The target is a PAR14-like first RRM domain-containing protein from Sinocyclocheilus anshuiensis: MDEYYPIIVEGDWGPEHAKSVKNKLQIYFQSKKKSQGGDCVVQYNDGSRSATILFKTPDIQDSVLSKAEHIITTDNQKIKLKVYKPSDAEEQ

The starting design is a 94-residue minibinder: RRRRRRRRKRFLRAFARLFKAYGVEQLAEIFGANHEDNVRFLYELNNILDEDDDVFDDFDDDELEDFEEIVLKRLRRFGSPAKIRRLLAAAAAQ

Computed backbone of the complex, before any changes:
């Protein structure tokens, strides 16, 4: 039985970059070197400034959450990502 | 920015040709994708490659390197890595 370990990712990437951002998030969070992540699936809604990344293990989820800063680049712009568990969504 | 960027794009486009020729399920069998995780990876790769022929124009050299590394690392988990490389080389020559 497969169980997923989600994180929520928010960034100011703009709605017109939806397809590019989904692919960049997929590659970024699958890169252990850059994100401390691994095997994952990205759920992204067009027009949203947030996405859900579904990791395969809780160790990978914790590893990604422990990294101090996550940044991606799209259209030559660096976008700082806010990452957190869905259970922590209201802690702000 | 050298032959490496062009080679990486050619490598990834070879996958797109294989997905069109065989589909994900047959390609999974050919490659020896014997775990659900490996089959799911092929579906995700096909989705990325099918959405836009120009998807890699927005990726810099470092992002393409990471993508290639992710794909190659996963393919080592498949049952037939030498067969995979031969099929990819043939598809890239088209």
């Amino acid at each position: 039985m497969d169980e997923y370990y989600p994180i929520i990712v928010e960034g100011d990437w703009g709605p017109e970059h939806a397809k590019s951002v989904k692919n960049k998030l997929q590659i970024y969070f699958q890169s252990k070197k850059k994100s401390q992540g691994g095997d994952c699936v990205v759920q992204y809604n067009d027009g949203s400034r947030s996405a859900t990344i579904l990791f395969k293990t809780p160790d990978i989820q914790d590893s990604v959450l422990s990294k101090a800063e996550h940044i991606i680049t799209t259209d030559n712009q660096k976008i700082k990502l806010k990452v957190y568990k869905p259970s922590d969504a209201e802690e702000q | 920015r050298r032959r490496r960027r062009r080679r990486r794009k050619r490598f990834l486009r070879a996958f797109a040709r294989l997905f069109k020729a065989y589909g994900v399920e047959q390609l999974a069998e050919i490659f020896g994708a014997n775990h659900e995780d490996n089959v799911r990876f092929l579906y995700e790769l096909n989705n990325i490659l099918d959405e836009d022929d120009d998807v890699f124009d927005d990726f810099d050299d470092d992002e393409l390197e990471d993508f290639e590394e992710i794909v190659l690392k996963r393919l080592r988990r498949f049952g037939s890595p030498a067969k995979i490389r031969r099929l990819l080389a043939a598809a890239a020559a088209q």

All structures here are computed, and every change in binding is a prediction rather than a measurement.

The site centers on a helical stretch of the target, where Lys19, Lys24 and Lys32 to Lys34 surround polar Asn23, Gln26 and Gln30 and hydrophobic Ile27. Nearby, the target's strands supply Cys40, Val41 and Thr73, and its loops supply Asp2, Tyr4, Asp39 and Lys56. The binder approaches with helices 3, 4 and 5 and the loop carrying its Phe59. Each design modifies the current lead, initially the starting sequence, and is compared with it. Substitutions always refer to the binder.

Phe59Asp + Glu69Asp leaves predicted affinity about the same. The loop phenylalanine rests against target Lys24 and Ile27, whereas aspartate makes no steady contact, and neither acid at position 69 engages the target. New contacts, including binder Glu63 against target Ile27, may compensate. The current lead stays.

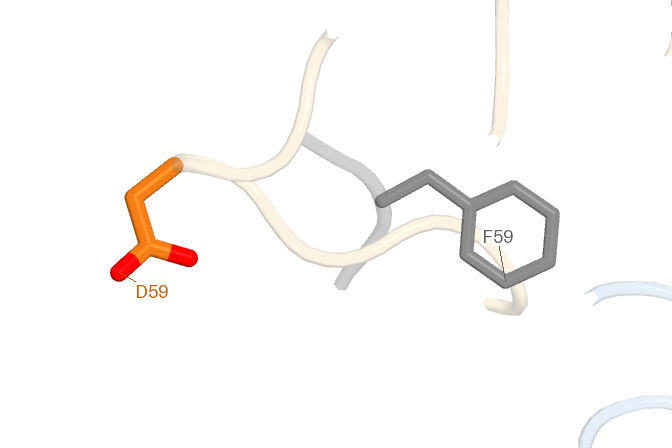
Phe59Asp, with the old binder overlaid on the new pose and no target residue near enough to draw; close-ups show old side chains gray, new ones orange and target residues blue. Only one of the repeated predictions is pictured each time, with dashes for its possible hydrogen bonds; some don't hold up in repeat predictions, and the text doesn't count them.

With Glu63Asp + Glu69Ala, computed binding goes down. Glu63 in helix 5 forms a salt bridge with target Lys24, while Glu69 has no regular partner. Aspartate keeps the charge but may lack the reach. The model cannot place this variant reliably, and the two effects cannot be separated.

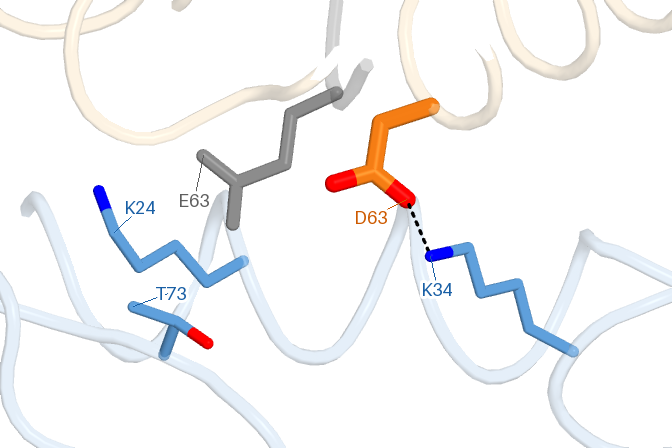
Glu63Asp near target Lys24, Lys34 and Thr73.

Asp62Lys makes the modelled interaction weaker. Asp62, also in helix 5, only grazes target Lys34. The new binding geometry is uncertain, but repulsion between two lysines is a plausible cause.

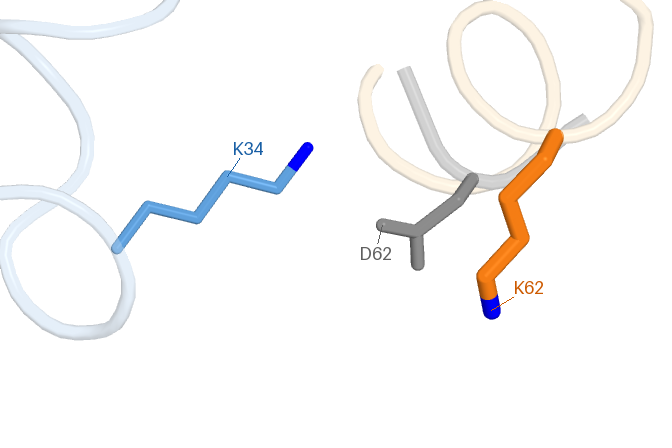
Asp62Lys beside target Lys34.

Phe41Trp + Asp62Glu brings no clear change in predicted affinity. The longer acid lies against target Lys34, and the tryptophan in helix 3 brushes target Gln30, where phenylalanine had no steady contact. The pair is tolerated but not kept.

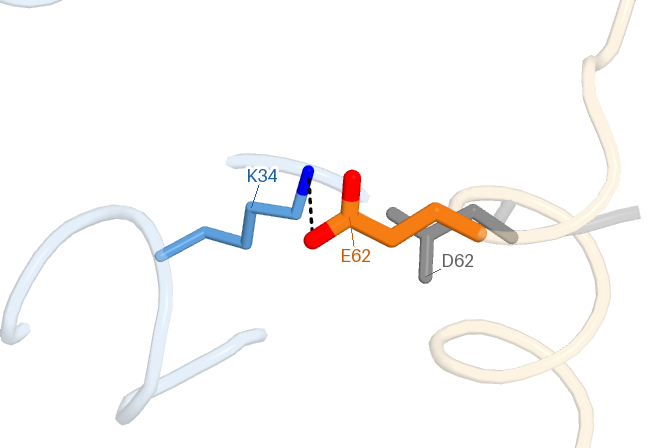
Asp62Glu beside target Lys34.

Asp62Leu comes out behind in the prediction. The light touch on target Lys34 gives way to an uncertain pose. Since leucine is neutral, repulsion cannot be the whole story at position 62. Taken together, the three replacements suggest that a negative charge is useful here, even with little direct contact.

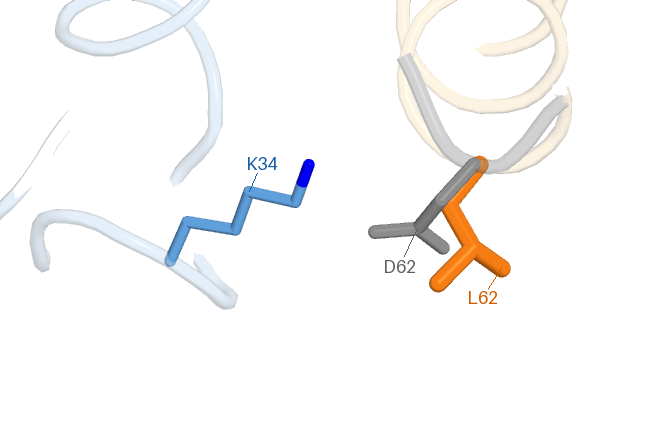
Asp62Leu beside target Lys34.

For Glu44Gln + Glu63Lys, the predicted effect is negative. Glu44 in helix 3 only skims target Gln26 and Val41, while the other substitution puts a positive charge where Glu63 paired with target Lys24. That reversal is a likely suspect, though it is not tested alone and no reliable pose emerges.

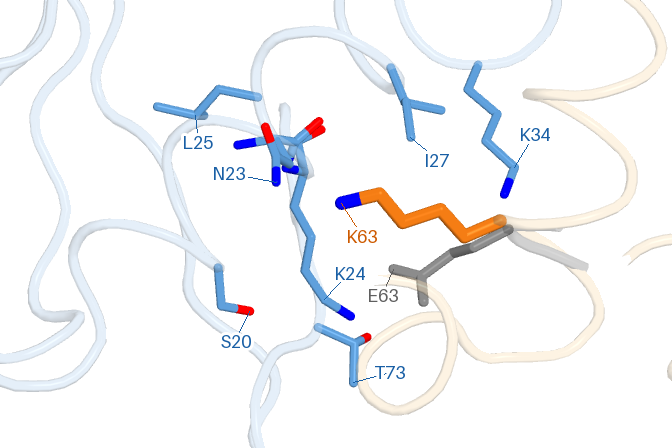
Glu63Lys overlaid on the earlier pose, among target residues including Lys24, Lys34 and Thr73.

Predicted affinity decreases with Asp37Trp + Asp66Gln. Both aspartates form salt bridges, Asp37 from helix 3 to target Lys56 and Asp66 from helix 5 to target Lys34. Neither replacement carries a charge, and the variant's placement is uncertain. Either loss, or the bulk of tryptophan, could be responsible.

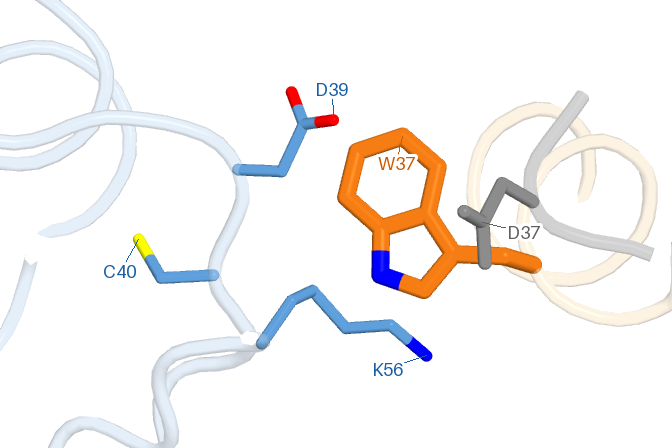
Asp37Trp overlaid on the earlier pose, near target Asp39, Cys40 and Lys56.

With Glu63Gln, the modelled interaction gets stronger. The salt bridge to target Lys24 disappears, but glutamine lies along that lysine and hydrogen-bonds to the backbone of target Thr73. Its amide can donate a hydrogen bond, which a carboxylate cannot. A neutral group at glutamate's length seems to suit this spot, consistent with the poorer designs containing aspartate or lysine. This becomes the current lead.

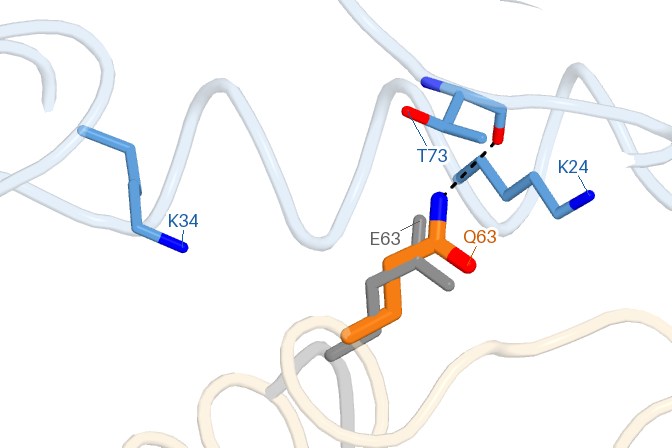
Glu63Gln near target Lys24, Lys34 and Thr73.

Phe67Leu comes out ahead in the prediction. Both side chains reach from helix 5 to target Ile27, and binder Phe59 now also meets target Asn23. The smaller leucine may keep the hydrophobic contact while letting its neighbors settle more closely. It joins Gln63 in the current lead.

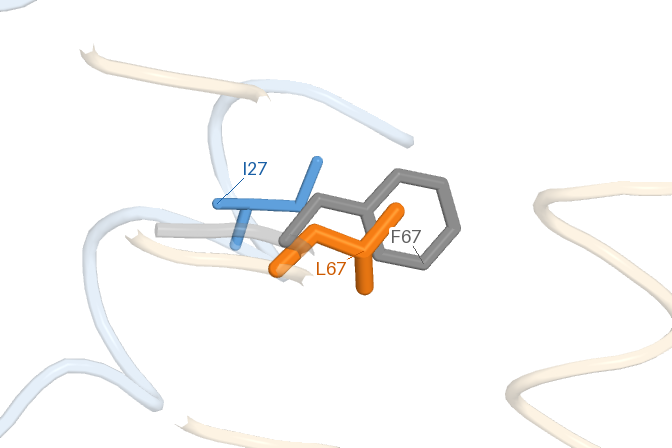
Phe67Leu against target Ile27.

Computed binding goes down for Asn47Leu + Ile48Thr. In helix 3, Ile48 sits against target Asn23, which Asn47 touches lightly. Threonine hydrogen-bonds to that asparagine and contacts target Lys19, while leucine finds no steady partner. However, the binder shifts and its Asp37 loses the salt bridge to target Lys56, so the local gain may come at a greater cost elsewhere.

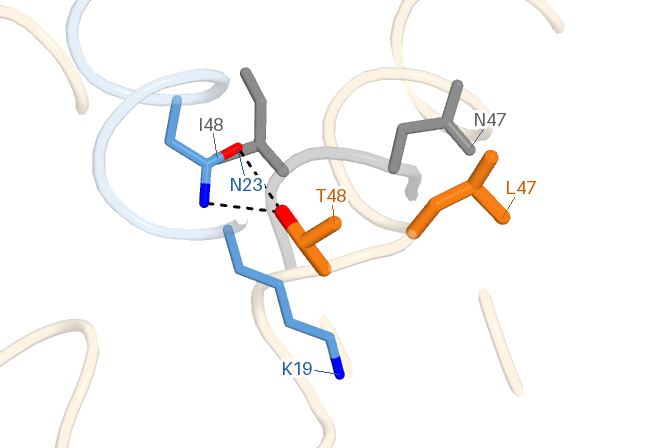
Asn47Leu + Ile48Thr near target Lys19 and Asn23, with the old binder overlaid on the new pose.

Ile48His + Leu67Val makes predicted affinity decrease sharply. Ile48 contacts target Asn23 and Leu67 contacts target Ile27, and the variant has no dependable pose. Histidine is more polar than isoleucine, and valine is shorter than leucine and less suited to a helix. Two packing contacts may therefore suffer at once, in unknown proportions.

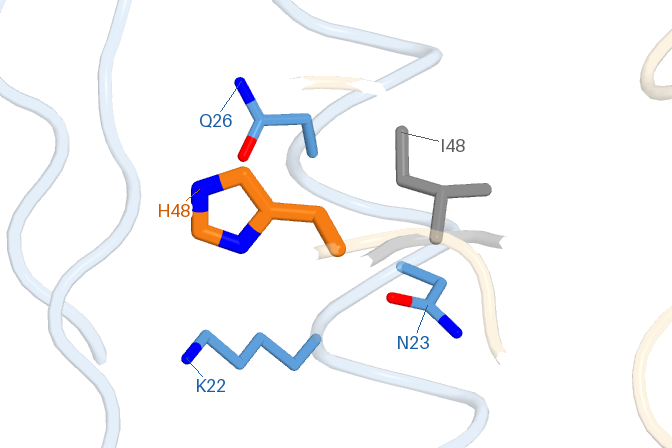
Ile48His near target Lys22, Asn23 and Gln26.

Glu44Met + Phe59Trp comes out roughly level in the prediction. Methionine settles against target Gln26, which glutamate only skimmed, and tryptophan covers the same target residues as phenylalanine: Asn23, Lys24 and Ile27. Larger contact surfaces bring no evident benefit here, and the current lead is unchanged.

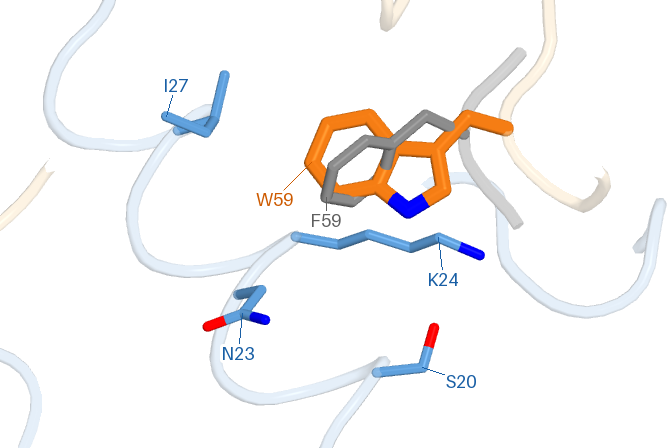
Phe59Trp near target Ser20, Asn23, Lys24 and Ile27.

The modelled interaction gets much weaker with Glu51Trp. This loop glutamate just reaches target Lys19, whereas tryptophan lies against target Asn23. The binder moves, again breaking the bridge from its Asp37 to target Lys56. Adding bulk or removing the acid at this edge seems to disturb the wider interface.

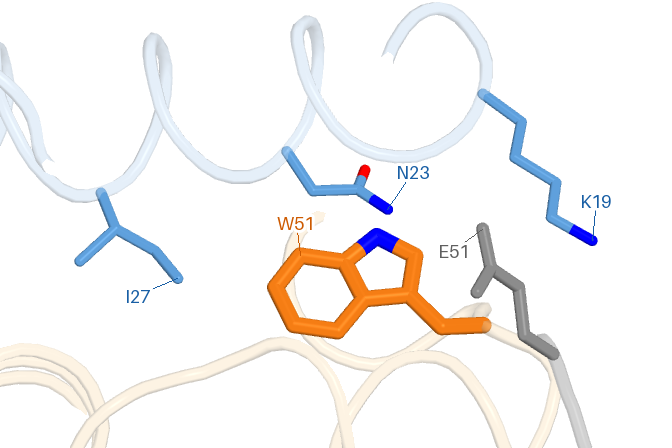
Glu51Trp near target Lys19, Asn23 and Ile27.

Arg40Glu + Glu51Trp also has a negative predicted effect, though a less severe one. Arg40 in helix 3 contacts target Val41 and sits near the like charge of target Lys56, so an acid might seem suitable. Yet neither new side chain holds a contact. In the shifted pose, binder Leu49 and Asp50 engage target Asn23, while binder Ile48 loses it and the bridge to target Lys56 is again absent.

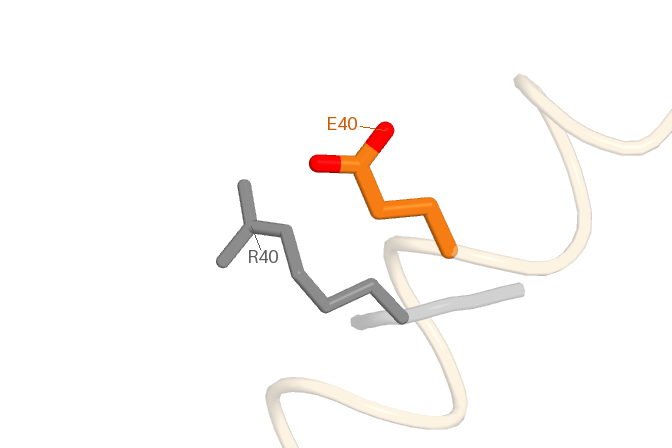
Arg40Glu, with the old binder overlaid on the new pose and no target residue near enough to draw.

Predicted affinity increases with Asp52Val + Val71Thr. Neither position, in helices 4 and 5 respectively, holds a target contact before or after, so direct contacts do not explain the gain. Elsewhere, binder Glu44 gains a hydrogen bond to target Gln30 and binder Ile48 reaches target Ile27, hinting at a subtle adjustment of the binder. Both substitutions enter the current lead.

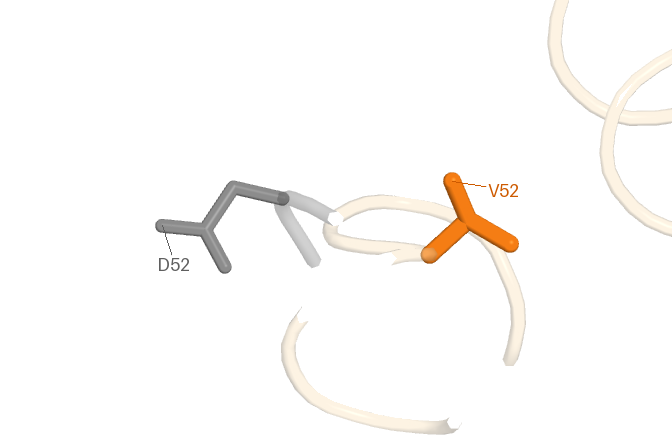
Asp52Val, with the old binder overlaid on the new pose and no target residue near enough to draw.

With Glu36Arg + Glu44Gln, computed binding goes up. Glu36 in helix 3 sits near the like charge of target Asp2, and arginine turns that into a salt bridge. Gln44 exchanges glutamate's hydrogen bonds to target Gln26 and Gln30 for one to the backbone of target Cys40. Binder Arg40 also gains a hydrogen bond to target Tyr4, and binder Phe41 meets target Gln30. Both substitutions make chemical sense and are kept, though their contributions cannot be separated.

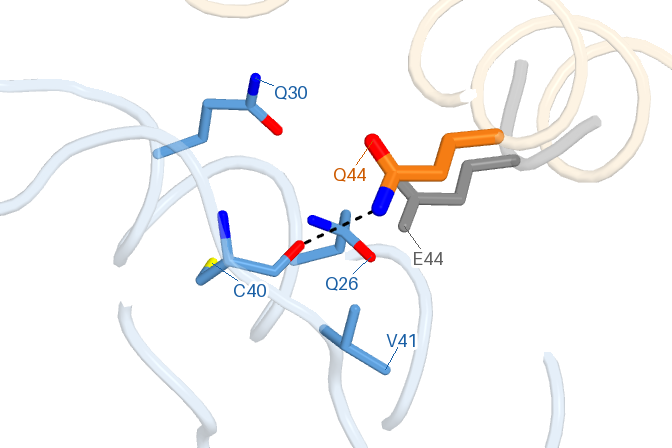
Glu44Gln near target Gln26, Gln30, Cys40 and Val41.

That design is the best overall, carrying Glu36Arg + Glu44Gln + Asp52Val + Glu63Gln + Phe67Leu + Val71Thr. It comes out far ahead of the start in the prediction, and its interface is modelled with confidence.

Its sequence is: RRRRRRRRKRFLRAFARLFKAYGVEQLAEIFGANHRDNVRFLYQLNNILDEVDDVFDDFDDDQLEDLEEITLKRLRRFGSPAKIRRLLAAAAAQ

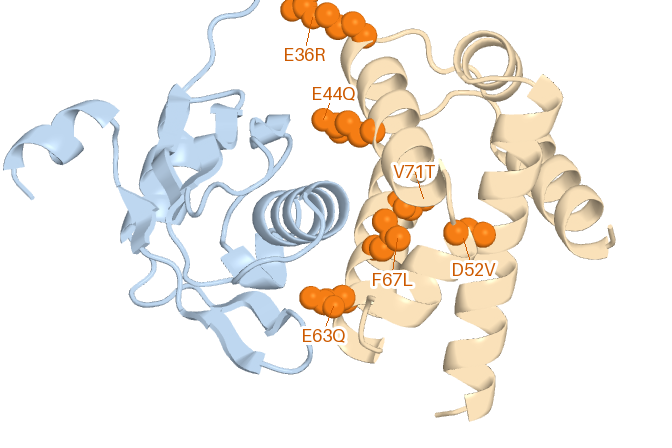
The final complex, with the target pale blue, the binder pale orange and side chains that differ from the start as orange spheres.

The predictions favor a binder that covers target Ile27 with hydrophobic side chains, here Ile48, Phe59, Leu67 and Ile70. Leucine does better than phenylalanine at position 67, while position 59 appears forgiving. Around this core, binder acids meet the target's lysines: Asp37 with Lys56, Asp50 with Lys19, Asp58 with Lys24, Asp62 and Asp66 with Lys34, and Glu69 with Lys33. Binder Arg36 and Arg74 answer target Asp2 and Asp39. Glutamine at binder position 63 reaches the target backbone and does better than the original salt bridge, and glutamine at 44 makes a similar bond, with less direct evidence of benefit.

The predictions argue against removing the acid at binder position 62 or placing tryptophan at 51. Less certainly, because the substitutions come in pairs, they discourage aspartate or lysine at 63, polar residues at 48, valine at 67, and losing the acids at 37 and 66. They also disfavor new local contacts that come with a shifted binder and a broken bridge to target Lys56.